# Mutational analysis of a minibinder against a putative acetyltransferase

The target is a putative acetyltransferase from Eubacteriales.

Target sequence: MIRKATENDLNTIMNIWLSVNISAHNFIPEEYWHNHFEDVRTAISSAEVYVFENGVIKGFAGLVENYIAGIFMKEEFQSKGIGGKLIHFLQSFKSELVLNVYEQNKNAVRFYEKQGFQISQRNIEKETGQMEYQMIWKKA

Starting binder sequence: NEEVEDNKVIQRILVKFLMKHGSSTDEKEAARALREMHREFEEERGKDMSSKKFRKMLAAAAILMGYSVELDDSDDENASLLLFR

Predicted structure:
């Protein structure tokens, strides 16, 4: 079941956010994410957040207007189609969705392409030479 | 709540930047972008915010979105914020 987050969900959302970022960025000391936890907790309370809940909250998506700020899934529930369900839910009430994703994250690019997103813009980061895609979905 | 409104505006300004330029730019362009975003925030909110506080709140928004952040804070006029994901 997907629903809008409430204030009571904040602790659970922050723990998912923390664990996902520690795991996804293993070359960054864990203390980095812990040191920013409270500032991020304050920031996320201002964002539009939707949770996937089946017994417990397993993941969430953050929106800023039509921009997908992030999709975060507990590691043990990743690759089970929950990300697709969150995207489909957002598509049910938005006419357009936009995000950025690095080209080298081929799994994410394929995932969004399967959800009907198309590459709309390519940006080269000058410092590292990395290619980043802007991807857009528009309701037909 | 004034802090909630500040964060909403900062998050929207950051998204506008990300949609136009992507997540990272060179250090010189990043410094200019940071100054421009700060000016945009103050215009929209109709209030002043110190450069240091603005950079902290903008960094929190980026970190929320899963970016690691490098902040060069050695000089307020040339401060820059680089995003990595």
């Amino acid at each position: 079941m997907i629903r809008k987050a409430t204030e009571n969900d904040l602790n659970t959302i922050m723990n998912i956010w923390l664990s996902v970022n520690i795991s996804a960025h293993n070359f960054i000391p864990e203390e980095y994410w812990h040191n920013h936890f409270e500032d991020v907790r304050t920031a996320i309370s201002s964002a539009e957040v939707y949770v996937f809940e089946n017994g417990v909250i397993k993941g969430f998506a953050g929106l800023v207007e039509n921009y997908i700020a992030g999709i975060f899934m507990k590691e043990e529930f990743q690759s089970k189609g929950i990300g697709g369900k969150l995207i489909h839910f957002l598509q049910s009430f938005k006419s357009e969705l936009v995000l950025n994703v690095y080209e080298q994250n081929k799994n994410a690019v394929r995932f969004y392409e399967k959800q009907g997103f198309q590459i709309s813009q390519r940006n080269i980061e000058k410092e590292t030479g990395q290619m980043e895609y802007q991807m857009i979905w528009k309701k037909a | 709540n004034e802090e909630v409104e500040d964060n909403k505006v900062i998050q929207r300004i950051l998204v506008k930047f990300l949609m136009k330029h992507g997540s990272s730019t060179d250090e010189k362009e990043a410094a200019r972008a940071l100054r421009e975003m700060h000016r945009e925030f103050e215009e929209e909110r109709g209030k002043d915010m110190s450069s240091k506080k603005f950079r902290k709140m903008l960094a929190a928004a980026a970190i929320l979105m899963g970016y690691s952040v490098e902040l060069d804070d050695s000089d307020d006029e040339n401060a820059s914020l680089l995003l990595f994901r």

All structures and outcomes here are computed rather than measured, so every statement about binding is a prediction.

## 1. Met19Lys, Ser24Phe and Met65Pro

Applied to the starting design, Met19Lys, Ser24Phe and Met65Pro are predicted to diminish binding. In binder helix 1, Lys19 keeps methionine's packing against target Tyr67 and Val98 and adds a hydrogen bond to target Asn66. Phe24, in the following loop, loses serine's hydrogen bond to target Glu125. Pro65 still meets target Ala69, but the binder shifts, and its Leu64 loses a backbone hydrogen bond to target Trp17. Proline may distort the end of helix 3, although this round cannot separate the mutations.

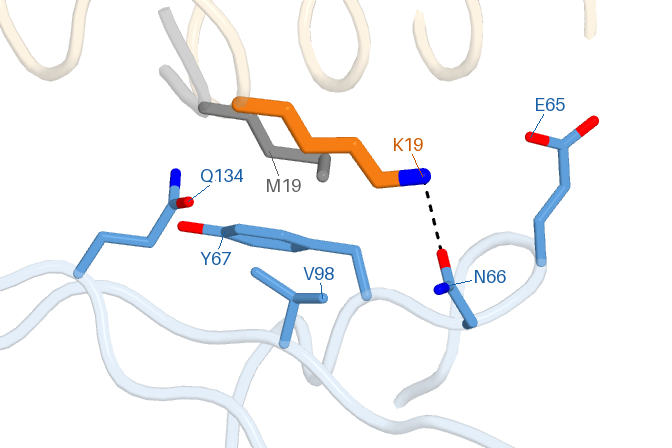
Met19Lys, with the old side chain in gray, the new in orange, and target residues including Asn66, Tyr67 and Val98 in blue. Dashes in these pictures mark polar contacts in a single prediction; only those that persist from model to model count as bonds in the text.

## 2. Gln11Arg, Glu29Lys and Tyr67Gln

The combination of Gln11Arg, Glu29Lys and Tyr67Gln is predicted to diminish binding sharply. In the parent sequence (the best design so far), Gln11 hydrogen-bonds to the backbone of target Ala43, Glu29 in helix 2 forms a salt bridge with target Lys126, and the binder's loop residue Tyr67 grazes target Tyr32 and Trp33. The mutant cannot be placed reliably on the target, so its contacts are unknown. Repulsion between the new lysine and target Lys126 is one possible contributor.

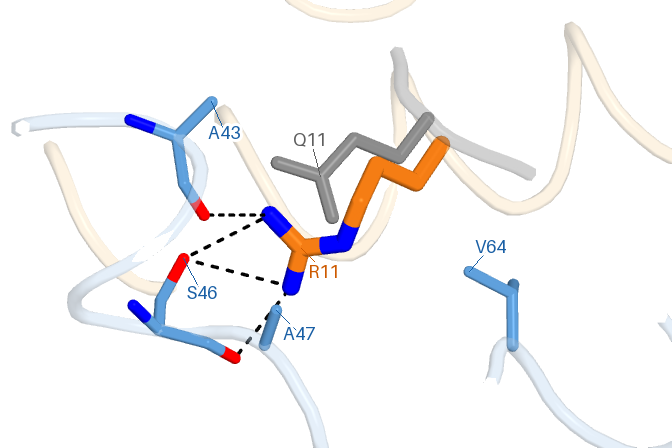
Gln11Arg with target Ala43, Ser46, Ala47 and Val64.

## 3. Ser24Phe, Met65Ile and Gly66Asn

With Ser24Phe, Met65Ile and Gly66Asn, predicted binding diminishes. Binder Ile65 preserves the packing against target Ala69, but Phe24 leaves target Glu125, and the adjacent binder Thr25 settles against that target loop instead. Just after helix 3, binder Asn66 loses the backbone hydrogen bond that glycine makes to target His25. Glycine permits backbone angles that most residues disfavor, so the turn may depend on it.

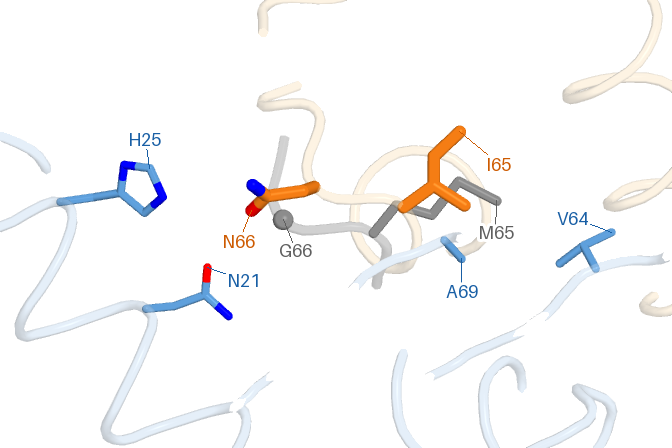
Gly66Asn and Met65Ile with target Asn21, His25, Val64 and Ala69.

## 4. Met19Lys, His21Asp and Ser24Leu

Met19Lys, His21Asp and Ser24Leu leave predicted binding about the same and are not carried forward. Binder Lys19 trades packing against target Tyr67 for a hydrogen bond to target Asn66. Asp21 loses histidine's faint contact with target Asn123, and Leu24 gives up serine's bond to target Glu125. The backbone bond from binder Leu18 to target Asn100 also disappears. These interactions appear either dispensable or offset by new packing, such as that of binder Met65 against target Val64.

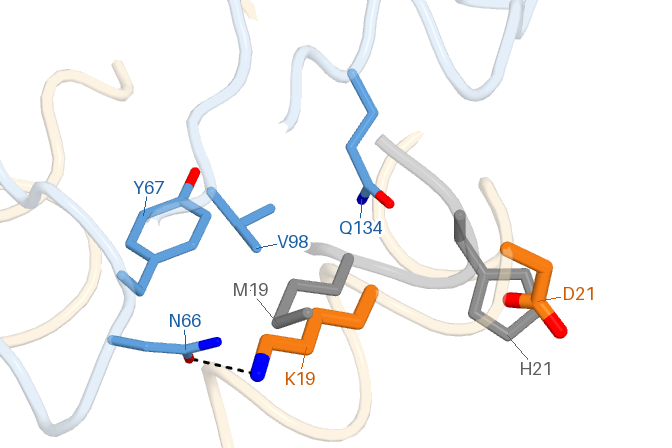
Met19Lys and His21Asp with target Asn66, Tyr67, Val98 and Gln134.

## 5. Lys20Thr

Lys20Thr has little effect on predicted binding, and the parent sequence stands. This helix 1 residue hydrogen-bonds to target Gln121 through its backbone, and threonine keeps that bond. A contact made by the main chain plausibly leaves the side chain some freedom to vary.

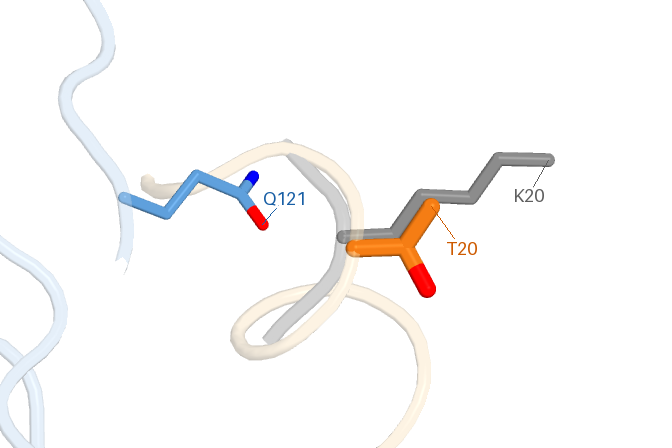
Lys20Thr beside target Gln121.

## 6. Glu3His, Gln11Val and Gly22Leu

Together, Glu3His, Gln11Val and Gly22Leu are predicted to diminish binding. Near the start of helix 1, His3 rests against target Thr42 as glutamate does. Val11 packs against target Val64, but its nonpolar side chain cannot reproduce glutamine's hydrogen bond to target Ala43. In the binder loop, Leu22 presses against target Asn123 and Glu132, which glycine only skims, while binder Lys20 loses its bond to target Gln121. The added packing apparently fails to repay the lost polar contacts.

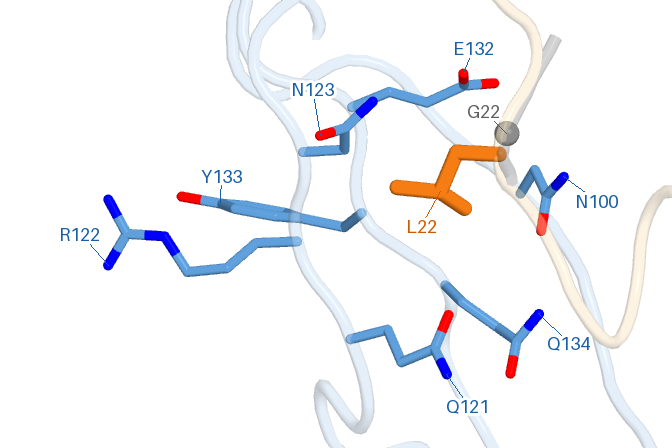
Gly22Leu with target residues including Gln121, Asn123 and Glu132.

## 7. Glu27Ala

After Glu27Ala, predicted binding is essentially unchanged, and the mutation is not retained. The helix 2 glutamate only brushes target Glu127, and alanine makes no lasting contact. Removing a negative charge near an acidic residue could relieve repulsion, but this position seems too peripheral for that to matter.

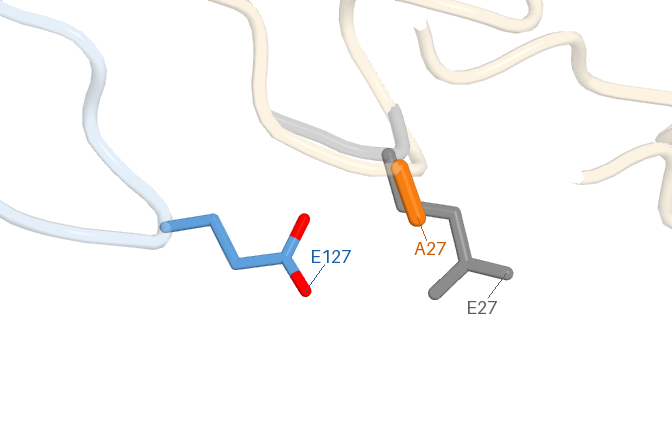
Glu27Ala beside target Glu127.

## 8. Phe84Arg

Phe84Arg is predicted to boost binding and becomes part of the parent sequence. The phenylalanine, in binder strand 2, makes only glancing contact with target Glu125, and the arginine has no stable partner in this model, so direct contacts do not explain the gain. An electrostatic benefit is plausible, since a flexible, positive side chain should suit the target loop bearing Glu125 and Glu127 better than an aromatic ring does.

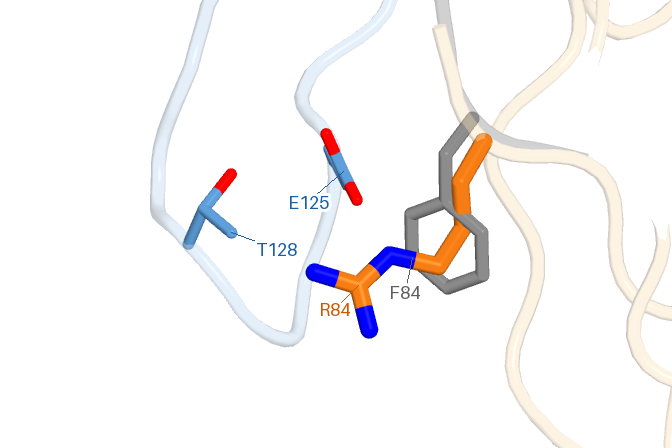
Phe84Arg with target Glu125 and Thr128.

## 9. Tyr67Thr

On the new parent sequence, Tyr67Thr is predicted to diminish binding. The binder's tyrosine lies loosely against target Tyr32, Trp33 and Glu132, whereas threonine holds no contact. The binder shifts, separating its Met19 from target Tyr67 and rearranging the backbone hydrogen bonds of helix 1. Despite its light contacts, the large ring may help to set the binder's orientation.

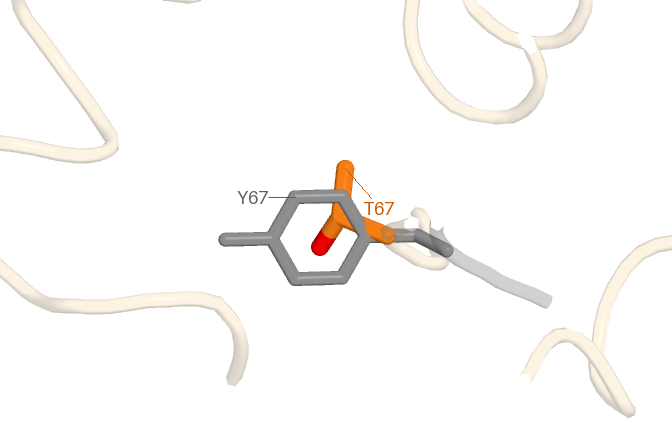
Tyr67Thr, with the previous binder superimposed on the new pose.

## 10. Lys8Leu, Met19Tyr and Asp26Thr

When Lys8Leu, Met19Tyr and Asp26Thr are introduced, predicted binding diminishes greatly. In helix 1, Leu8 retains little of lysine's packing against target Ser46, and Tyr19 stays on target Val98 but leaves target Tyr67. In the binder loop, Thr26 loses the salt bridge that aspartate forms with target Lys126. The missing charge and a rigid ring in place of flexible methionine are both credible causes, but neither is isolated.

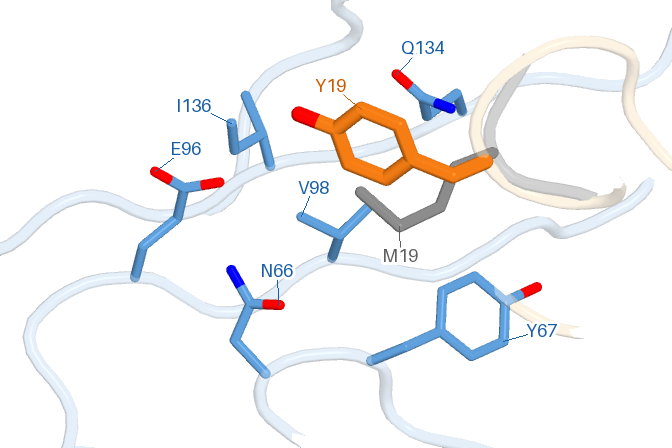
Met19Tyr with target residues including Tyr67, Val98 and Gln134.

## 11. Met19Lys

On its own, Met19Lys is predicted to leave binding much as it is, so methionine stays. Lysine preserves the packing against target Tyr67 and Val98 and the backbone bond to target Gln134, probably because its long aliphatic stem mimics methionine. Its extra hydrogen bond to target Asn66 brings no evident benefit. This suggests that the loss in round 1 involves the accompanying mutations.

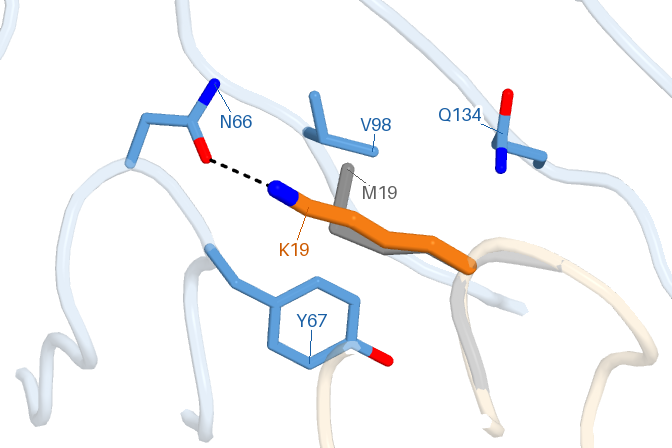
Met19Lys with target Asn66, Tyr67, Val98 and Gln134.

## 12. His21Asn

His21Asn makes no appreciable difference to predicted binding and is not kept. At the end of helix 1, histidine and asparagine alike only graze target Gln121 and Asn123, so there appears to be little to gain or lose.

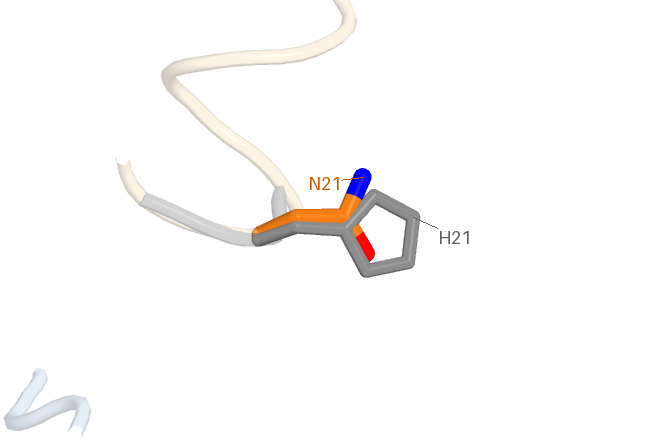
Close-up of His21Asn in the binder.

## 13. Lys8Ser, Arg12His and Met65Phe

Lys8Ser, Arg12His and Met65Phe are jointly predicted to boost binding, and all three join Phe84Arg in the parent sequence. Ser8 largely withdraws from target Ser46. Further along helix 1, His12 replaces arginine's salt bridge to target Glu65 with a hydrogen bond and extends its packing to target Val64. Binder Phe65 keeps methionine's contact with target Ala69 and also reaches Val64. Rings from two binder helices thus meet the same hydrophobic residue, and covering it may underlie the gain, although no single mutation can be credited.

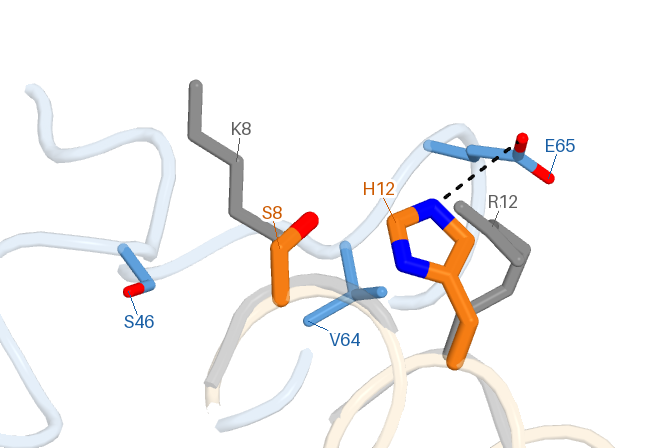
Arg12His and Lys8Ser with target Ser46, Val64 and Glu65.

## 14. Gly22Ala, Ile63Phe and Arg85Lys

Gly22Ala, Ile63Phe and Arg85Lys are predicted to diminish binding severely. Binder Ala22 gains packing against target Asn123. In helix 3, Phe63 remains against target His36 and Val40 but exchanges isoleucine's packing against target Trp17 and Trp33 for Tyr32, while binder Leu64 loses its backbone bond to Trp17. At the binder's C terminus, Lys85 lacks arginine's hydrogen bond to the backbone of target Asn100. The aromatic pocket may accommodate a branched aliphatic residue better than a ring, though the other mutations could share the cost.

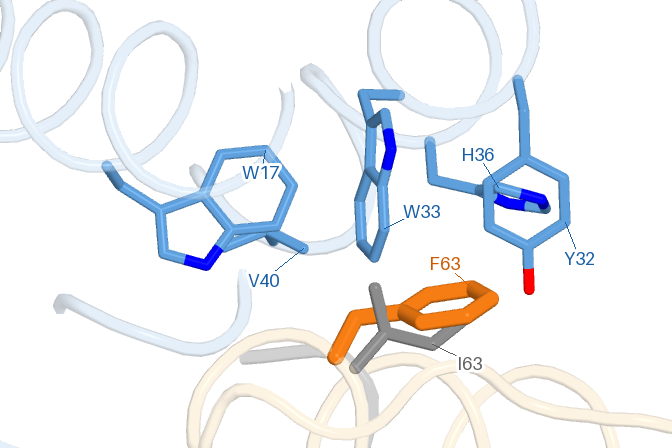
Ile63Phe among target Trp17, Tyr32, Trp33, His36 and Val40.

## 15. Ser68Leu

With Ser68Leu, binding is predicted to diminish. The serine in binder strand 1 sits against target Tyr32, whereas leucine reaches target Ile28 and Trp33. Nearby, binder Gly66 loses its backbone bond to target His25, a bond also lost in round 3. The larger side chain may gain its hydrophobic contacts by displacing the preceding turn.

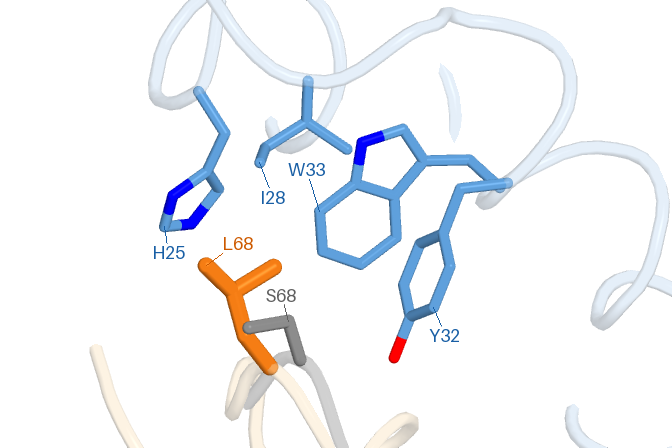
Ser68Leu with target His25, Ile28, Tyr32 and Trp33.

## 16. Val15Ala

Val15Ala leaves predicted binding roughly level, and the parent sequence keeps valine. From the middle of helix 1, alanine still packs against target Val64 and Tyr67. The helix seems to lie close enough to this surface for a methyl group to suffice.

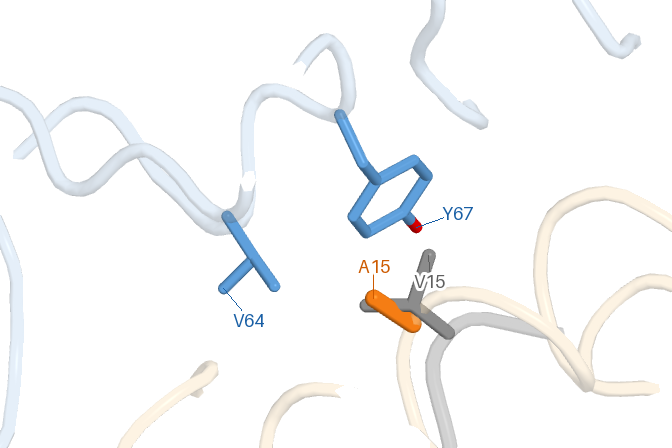
Val15Ala with target Val64 and Tyr67.

## 17. Ala60Gly

The mutation Ala60Gly is predicted to diminish binding. Alanine in helix 3 rests against target Asp39, while glycine only skims target Val40 and Ala43. Binder Lys56 gains a salt bridge with target Asp39, but binder Arg84 loses one that it makes with target Glu127 in the parent sequence. The missing methyl group and glycine's weak helix propensity could each contribute.

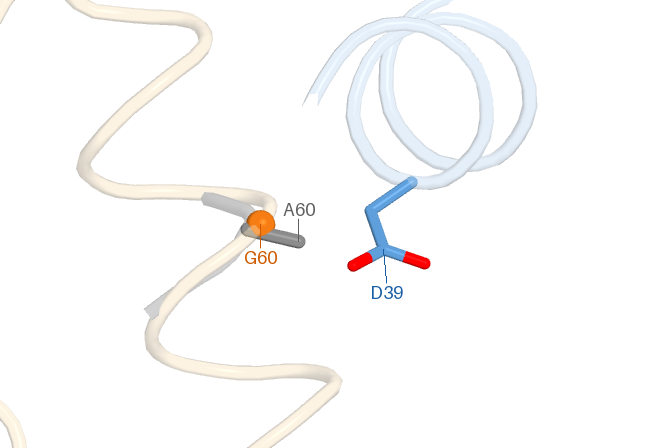
Ala60Gly beside target Asp39.

## The resulting design and the target's preferences

The best design is that of round 13, which carries Lys8Ser, Arg12His, Met65Phe and Phe84Arg. Together these are predicted to boost binding greatly over the starting design, and the interface is modeled with confidence.

Final binder sequence: NEEVEDNSVIQHILVKFLMKHGSSTDEKEAARALREMHREFEEERGKDMSSKKFRKMLAAAAILFGYSVELDDSDDENASLLLRR

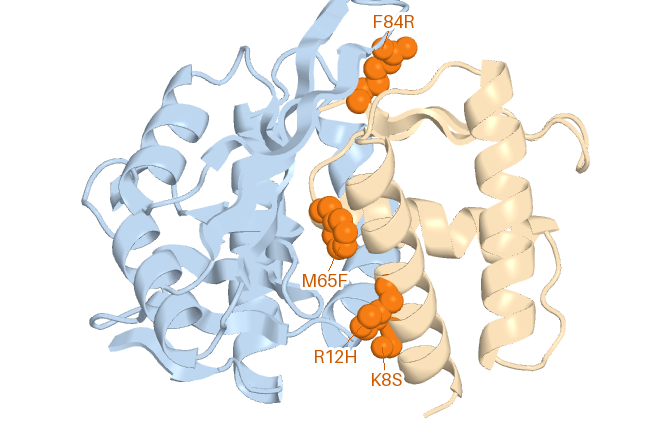
The final complex, with the target in pale blue, the binder in pale orange and side chains that differ from the start as orange spheres.

The predictions favor a binder that covers the target's Val64, Tyr67, Ala69 and Val98 with nonpolar surface, supplied here by His12, Val15, Leu18, Met19 and Phe65. Rings at binder positions 12 and 65 are favored in combination with Ser8. Position 15 accepts a small nonpolar residue, and position 19 a long, flexible one. Alongside this patch, binder Gln11 and Arg85 donate hydrogen bonds to the target backbone.

Against the target's helices, the predictions favor alanine over glycine at binder position 60 and support keeping the aliphatic Ile63 and Leu64. The following segment fares best with Gly66, an aromatic residue at 67 and a small one at 68. Arginine is favored at binder position 84, where the final model shows salt bridges to target Glu125 and Glu127. Binder positions 20, 21 and 27 tolerate the substitutions tried.

The clearest changes to avoid are Ala60Gly, Tyr67Thr and Ser68Leu, each predicted to diminish binding on its own. Combined mutations argue more tentatively against proline at binder position 65, phenylalanine at 63, replacing Gln11 or the glycines at 22 and 66, and removing the acidic residues at 26 and 29 that can pair with target Lys126.